Binder edits against an NFACT RNA-binding domain

A tryptophan sits on a strand of the target, in a site built from strands, loops and helices. The target is an NFACT RNA-binding domain-containing protein from a viral metagenome, possibly just one domain of it, and the binder is a 69-residue miniprotein. All structures here are models, and all effects on binding are computed estimates, untested by experiment.

Target: MYTEKFNDKYTILVGRTQEQNQAIVSRTKKMNQNALWFHVGNGFSSPHGILYDNTKHTATKYDKDAIIRAAGLVKQFSKESIKSLHAITVEYIPIKYVETTDVPGLVHLKKTPNKIVI

Starting binder: LARNLTPRERRLLAAIIREARERGVPVYQILVEMVGRNAKTARRILRALRALGLGEGIYMAEDYDDDDF

Predicted structure:
């Protein structure tokens, strides 16, 4: 599992296996329902990414730079066919709207996610 | 990409679509019920569902096992 502190405020997680991708979603939902979940859009498979304020789990506002970094890391850890694209859409949403399933790594969103181009 | 499904996978895809329609439930629910913990099969079927416009709101983690199209 990839872990990074961004500034002294945020923690970013990126899943590196199907089990990690499932675990980081379910564990993060229990810890901080306001964390942001990230995934490459447009129907591609990608790692799941997580961004949360590690100093205040009730925070709902996130610095744009942190969102950009988290989206960039999800792109960076994707397959070469995605990573090599000049610009891709990454989607993100508060993790409380992300539901896990019995299929490892497969999730369903309850609401339309936000988009950012990286 | 969807055209590369095995005959078994094509039957499974058709069954998922039919069952979701008959029960009036989202396709992803039937997908999960029918493929269980088989993430490789789930990913292949989901790709086909997306090609048919039926995969909205469903996201799949990257599979480090090769060959997913």
């Amino acid at each position: 599992m990839y872990t990074e502190k961004f500034n002294d405020k945020y923690t970013i997680l990126v899943g590196r296996t199907q089990e990690q991708n499932q675990a980081i979603v379910s564990r993060t939902k229990k810890m901080n329902q306001n964390a942001l979940w990230f995934h490459v859009g447009n129907g591609f498979s990608s790692p799941h990414g997580i961004l949360y304020d590690n100093t205040k789990h009730t925070a709902t506002k996130y610095d744009k730079d942190a969102i950009i970094r988290a989206a960039g890391l999800v792109k960076q850890f994707s397959k070469e066919s995605i990573k090599s694209l000049h610009a891709i859409t990454v989607e993100y949403i508060p993790i409380k709207y992300v539901e896990t399933t019995d299929v490892p790594g497969l999730v369903h969103l309850k609401k339309t996610p936000n988009k950012i181009v990286i | 990409l969807a055209r590369n499904l095995t005959p078994r996978e094509r039957r499974l895809l058709a069954a998922i679509i039919r069952e979701a329609r008959e029960r009036g439930v989202p396709v992803y629910q039937i997908l999960v019920e029918m493929v269980g913990r088989n993430a490789k099969t789930a990913r292949r079927i989901l790709r086909a569902l997306r090609a048919l416009g039926l995969g909205e709101g469903i996201y799949m983690a990257e599979d480090y096992d090769d060959d997913d199209f």

The binder's short strand pairs with the target's backbone at Val107 and Leu109, setting binder Tyr59 against that tryptophan, Trp37. Each candidate edits the parent, meaning the best design so far. Below, edited residues are the binder's, and the partners they touch are the target's.

1. p.Glu62Tyr replaces a loop glutamate lying against Ser46, Ser78 and Lys79. Where is this candidate predicted to land relative to the parent? On par, so the parent stays. Tyrosine keeps the backbone hydrogen bond with Ser46 and reaches Ser45, but loses the bond to Lys79's backbone, apparently an even trade.

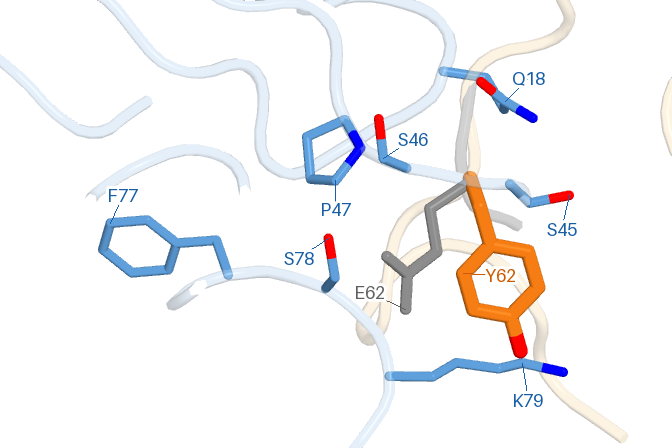
p.Glu62Tyr near Ser45, Ser46 and Lys79, with the old side chain gray, the new one orange and target residues blue. In every panel, a dashed line is a polar contact in that particular model; some don't hold up in repeat predictions, and the text doesn't count them.

2. p.Tyr64Glu changes a loop tyrosine that only grazes Arg16. Is the candidate predicted to bind less well? No, just as well, and the parent stays. Glutamate brushes Lys79, and binder Asp66 gains a backbone hydrogen bond there. One marginal side-chain contact seems to replace another.

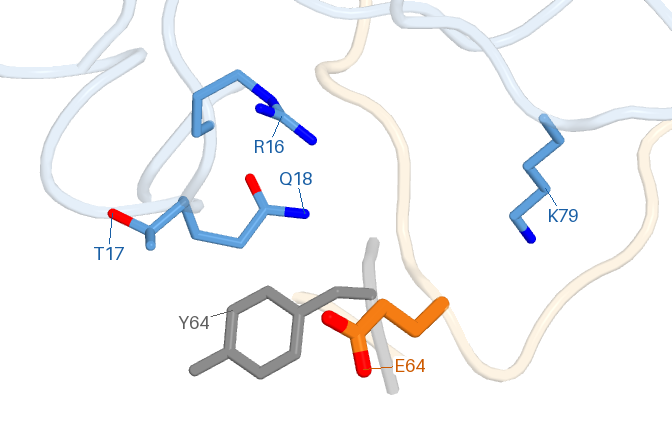
p.Tyr64Glu near Arg16 and Lys79.

3. p.Asp63Arg reverses the charge of a loop residue that just reaches Gln18. Does the modeled binder hold on more tightly? Seemingly not; its grip stays similar, and the edit is dropped. Arginine finds no lasting partner, suggesting that this side chain matters little here.

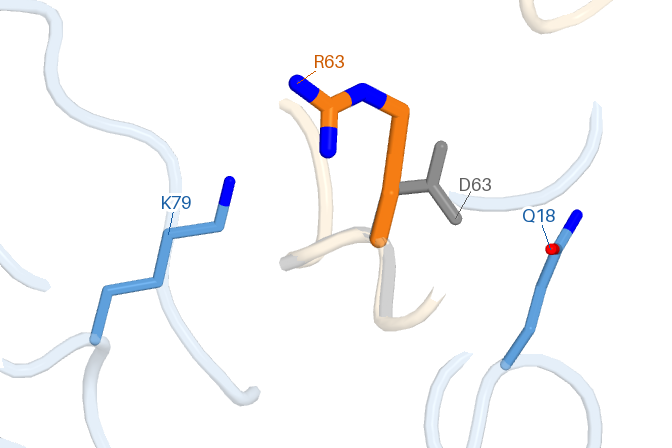
p.Asp63Arg near Gln18 and Lys79.

4. p.Tyr28Leu removes a ring in the second helix from His108, while p.Ala61Lys lengthens a loop residue tucked against Asn21, His48 and Gly105. Where does the pair land in the predictions? Far below the parent. The model cannot place the binder reliably, so contacts offer no explanation. Lysine may overfill alanine's niche, but either edit could be responsible.

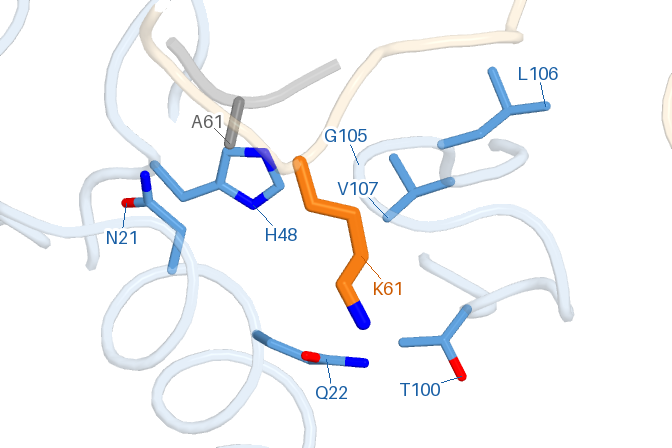
p.Ala61Lys near Asn21, His48 and Gly105.

5. p.Val32Phe enlarges a second-helix residue touching Thr101 and Val103, and p.Met60Lys charges a strand residue resting on Gly105 and Leu106. Is binding expected to be weaker? Yes, much weaker. No trustworthy arrangement of the complex emerges. A crowded ring or a charge against nonpolar surface could each be the cause.

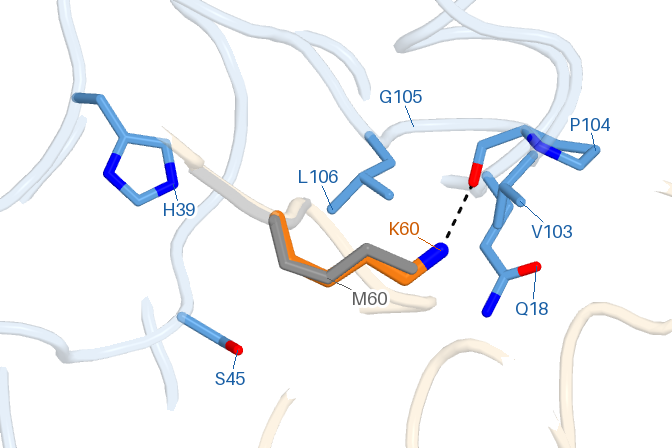
p.Met60Lys near Val103, Gly105 and Leu106.

6. p.Ala61Gly removes the methyl group lying among Asn21, His48 and Gly105. Does the predicted grip tighten? Seemingly yes, and this becomes the parent. Glycine keeps the backbone bond with Gly105 and adds one to Gln18, while binder residues 62, 63 and 64 gain hydrogen bonds to Asn21, Gln18 and Arg16, respectively. A smaller, more flexible residue probably lets the whole loop settle against the target.

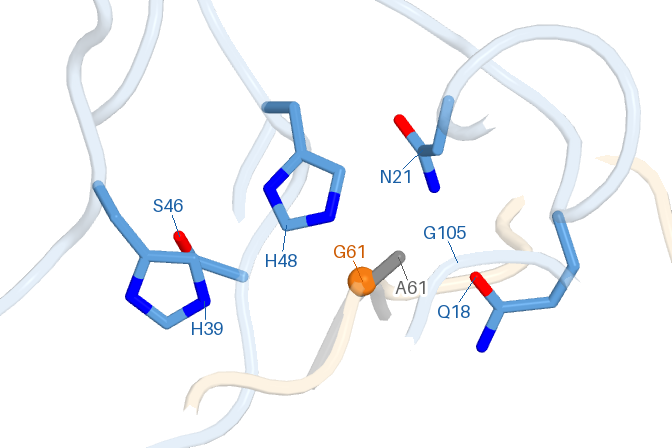
p.Ala61Gly near Gln18, Asn21, His48 and Gly105.

7. p.Arg37Phe replaces a loop arginine that leans on Pro104. Where does the model put this candidate? Below the parent, which stays. The ring meets Asp102 instead, a poor partner for a nonpolar group. That may outweigh new links from binder Gly61 to His48 and binder Asp67 to Lys79.

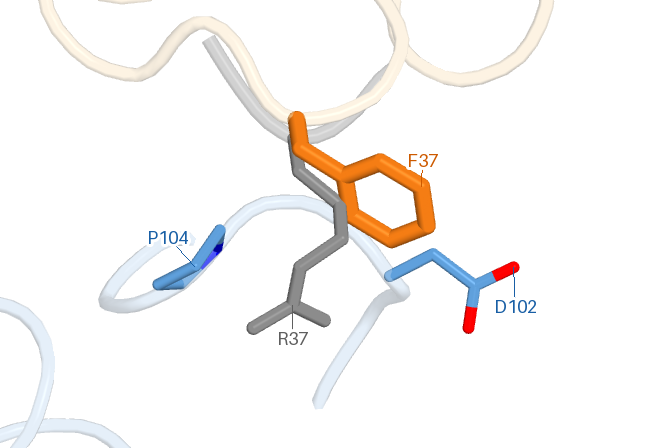
p.Arg37Phe near Asp102 and Pro104.

8. p.Glu62Tyr returns, now beside binder Gly61, where the glutamate touches Ser45 and Ser46. Is the candidate predicted to bind less well? No, it binds better and becomes the parent. Tyrosine keeps the backbone bonds to Asn21 and Ser46 and spreads over Pro47, Ser78 and Lys79. The same edit was neutral beside alanine, so glycine likely positions the loop to use the ring.

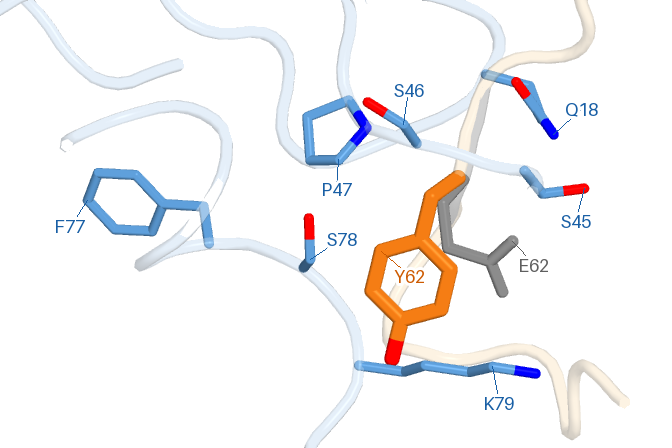
p.Glu62Tyr near Ser46, Pro47, Ser78 and Lys79.

9. p.Met60Gln makes polar the strand residue that rests on Leu106 and bonds through its backbone to His39 and Ser46. Is the computed hold tighter? Seemingly not; it loosens, and methionine stays. Glutamine keeps those contacts and even bonds to Leu106's backbone, but that probably cannot repay the cost of taking an amide out of water.

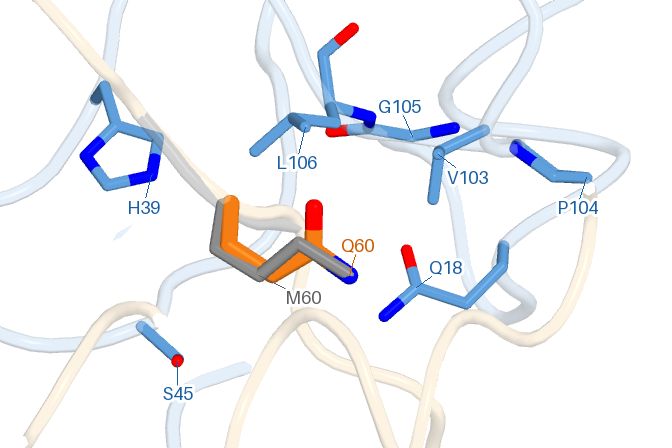
p.Met60Gln near His39, Gly105 and Leu106.

10. p.Arg50Val shortens a third-helix arginine bonded to Gly43's backbone, and p.Tyr64Glu replaces a ring now resting on Arg16. Where is the pair predicted to land? Above the parent, and both edits carry forward. Valine still touches Gly43, glutamate forms a salt bridge and a backbone bond with Arg16, and binder Tyr28 gains a hydrogen bond to His108. Charge pairing is a plausible reason, though neither edit is isolated in this parent.

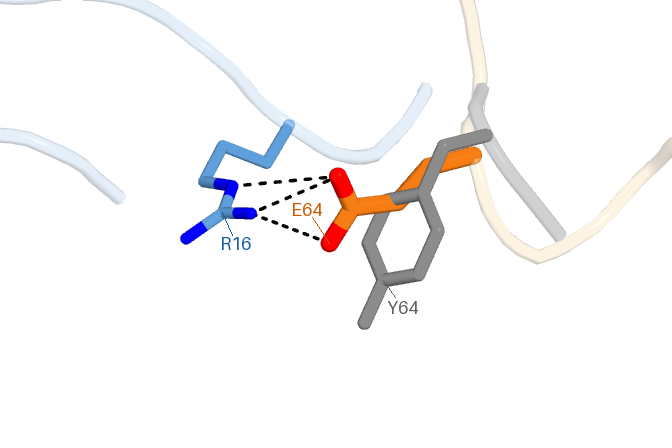
p.Tyr64Glu beside Arg16.

11. p.Tyr28Ser removes the ring bonded to His108, and p.Glu64Asp shortens the acid paired with Arg16. Is binding predicted to suffer? Yes, it weakens, and both edits are dropped. Serine loses steady contact with the target, while aspartate keeps the salt bridge but loses the backbone bond and close fit with Arg16. Either shorter side chain may lack the reach.

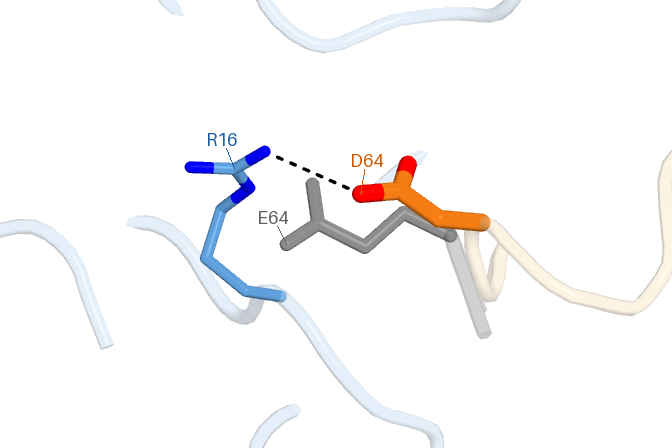
p.Glu64Asp beside Arg16.

12. p.Leu12Ile alters a first-helix residue with no lasting target contact, and p.Tyr62Asp replaces the ring spanning Ser46, Pro47, Ser78 and Lys79. Does the modeled binder hold on more tightly? Seemingly yes, and it becomes the parent. Aspartate and binder Arg43 both hydrogen-bond to Ser45, and binder Leu31 meets Leu106, while binder Asp63 trades Gln18 for Lys79. A short acid plausibly suits this serine- and lysine-lined spot, although isoleucine, still off the interface, could help indirectly.

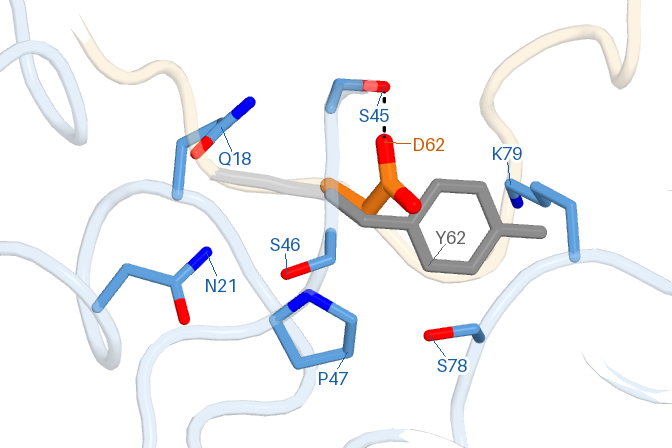
p.Tyr62Asp near Ser45, Ser46, Pro47 and Lys79.

13. p.Gly61Ser adds a side chain where the backbone bonds to Gln18 and Gly105. Where does it land in the predictions? Below the parent, so glycine stays. Serine lies against Asn21 and His48 as alanine did, and the bond to Gln18 disappears, along with those from binder Arg43 and Asp62 to Ser45. Even a small side chain seems to displace the loop.

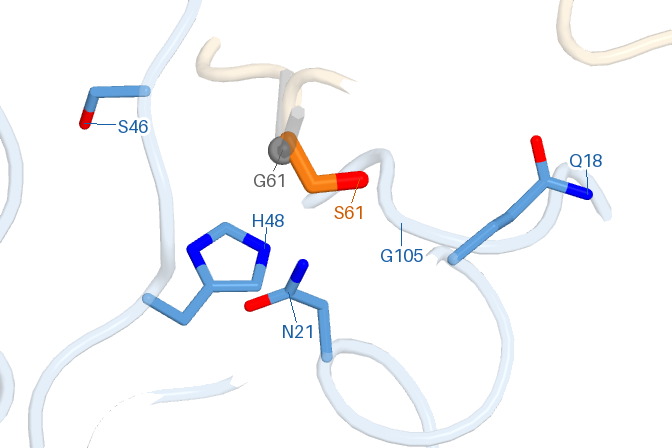
p.Gly61Ser near Gln18, Asn21, His48 and Gly105.

14. p.Val32Arg charges the residue touching Thr101 and Val103, and p.Asp62Gln replaces the acid bonded to Ser45. Is the candidate expected to bind less well? Yes, and the parent stays. Arginine gains a salt bridge with Asp102 but leaves Val103, and glutamine trades Ser45 for Lys79's backbone. Binder Tyr28 and Arg43 lose hydrogen bonds too. The new polar links apparently fail to compensate, with neither edit singled out.

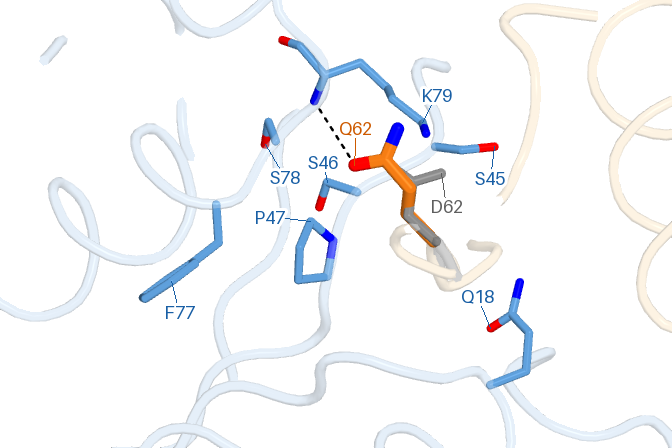
p.Asp62Gln near Ser45, Ser46 and Lys79.

15. p.Tyr28Ser takes the ring off His108, and p.Gly61Ala restores a methyl where the backbone bonds to Gln18. Does the predicted grip tighten? Seemingly not; it loosens sharply, and both edits are dropped. Serine touches His108 without a hydrogen bond, and alanine returns to Asn21 and His48, losing Gln18. Binder Leu31, Arg37 and Ala39 also lose contacts, suggesting that the whole binder shifts.

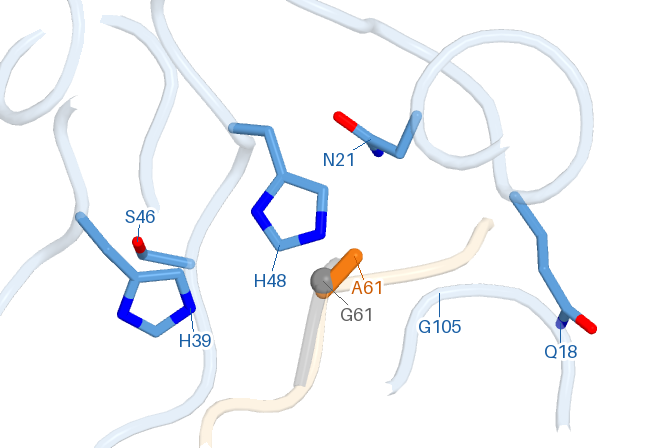
p.Gly61Ala near Gln18, Asn21, His48 and Gly105.

16. p.Met60Phe puts a ring in place of the flexible chain on Gly105 and Leu106. Where does the model place it? Far below the parent. Phenylalanine keeps the backbone bonds and also reaches Gln18 and Val103, but binder Leu31, Ala39 and Arg43 lose contacts. The rigid ring probably wedges the surfaces apart, so being nonpolar is not enough.

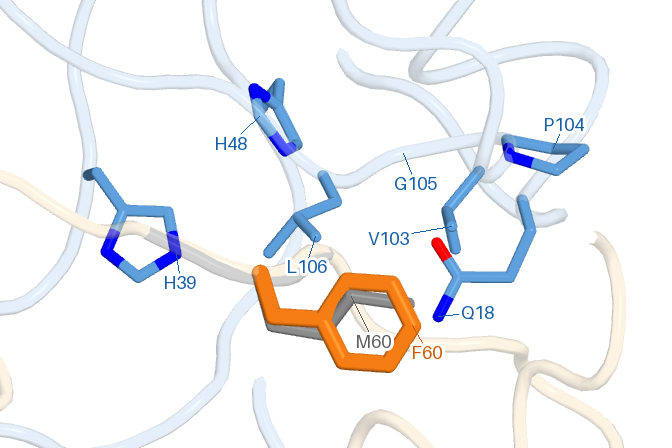
p.Met60Phe near Gln18, Val103, Gly105 and Leu106.

17. p.Val50Ala trims the helix residue resting on Gly43. Is the candidate predicted to bind less well? No, just as well, and valine stays. Alanine still reaches Gly43, so little bulk seems necessary. Binder Tyr28 loses its hydrogen bond to His108, while binder Glu64 fits closer to Arg16.

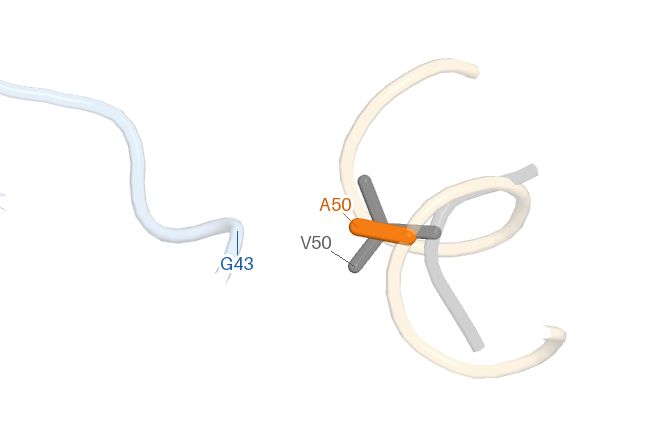
p.Val50Ala beside Gly43.

18. p.Val32Ala shrinks the residue covering Thr101 and Val103, and p.Gly61Ala fills the space beside the backbone bond to Gln18. Is the computed hold tighter? Seemingly not; it is far looser, and the parent stays. Binder Ala32 only skims its partners, binder Ala61 gives up Gln18, and the bonds to Ser45 vanish. The loop changes resemble those with serine at 61, and thinner contact at 32 may add to the loss.

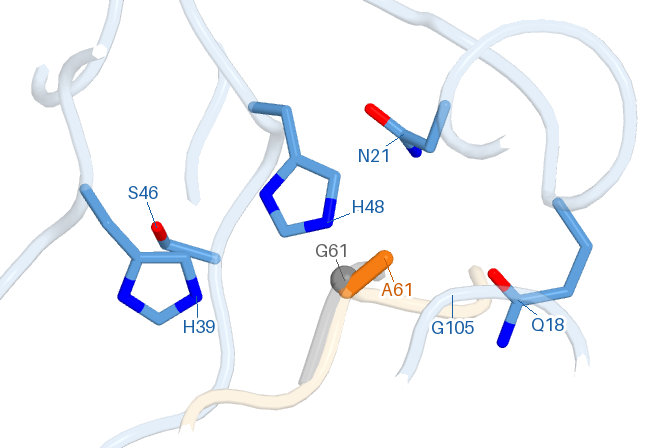
p.Gly61Ala near Gln18, Asn21, His48 and Gly105.

19. p.Val50Arg restores the long side chain by Gly43, and p.Asp62Gln again replaces the acid bonded to Ser45. Where is the pair predicted to land? Below the parent, which stays. Arginine regains its bond to Gly43's backbone, while glutamine leaves Ser45 and bonds to the backbones of Phe77 and Lys79. Both candidates with Gln62 fall short, hinting that Ser45 matters, though neither isolates that edit.

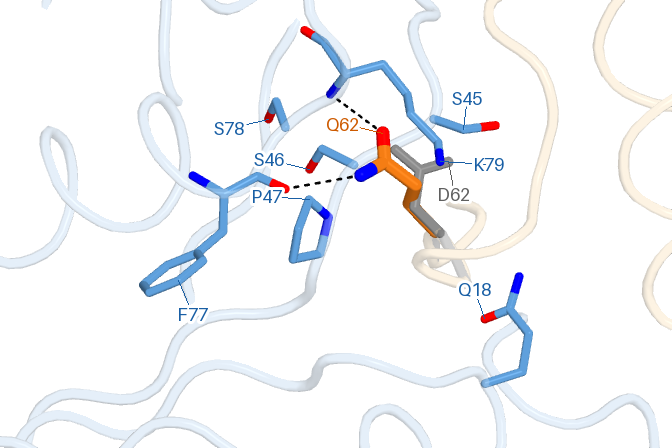
p.Asp62Gln near Ser45, Phe77 and Lys79.

The best design is candidate 12, predicted to bind far better than the start. It carries p.Leu12Ile, p.Arg50Val, p.Ala61Gly, p.Glu62Asp and p.Tyr64Glu.

Final binder: LARNLTPRERRILAAIIREARERGVPVYQILVEMVGRNAKTARRILRALVALGLGEGIYMGDDEDDDDF

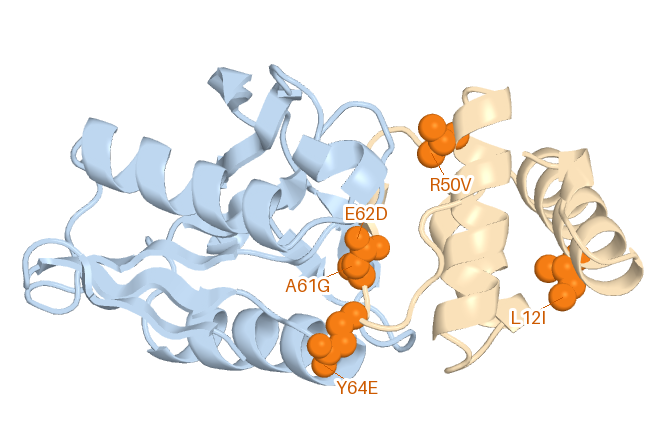
The final complex, with the target pale blue, the binder pale orange and side chains that differ from the start as orange spheres.

What does this target want from a binder? The predictions favor a strand and loop, binder residues 57 to 64, held closely by backbone hydrogen bonds. Binder Tyr59, never edited, lies against the target's Trp37, His39 and Leu109 and bonds to its Glu91. The clearest preferences are flexible, nonpolar methionine at binder position 60 and glycine at 61. With glycine in place, the models favor aspartate at 62 for the target's Ser45 and glutamate at 64 for its Arg16, though both arrive in paired edits.

On the binder's helices, the predictions favor keeping Tyr28 against the target's His108 and Val32 against its Thr101 and Val103, again on paired evidence, while valine or alanine serves at 50. They argue against any side chain at 61, a polar or aromatic one at 60, and phenylalanine in place of binder Arg37. An added hydrogen bond or salt bridge is not expected to help if it costs the close fit around it.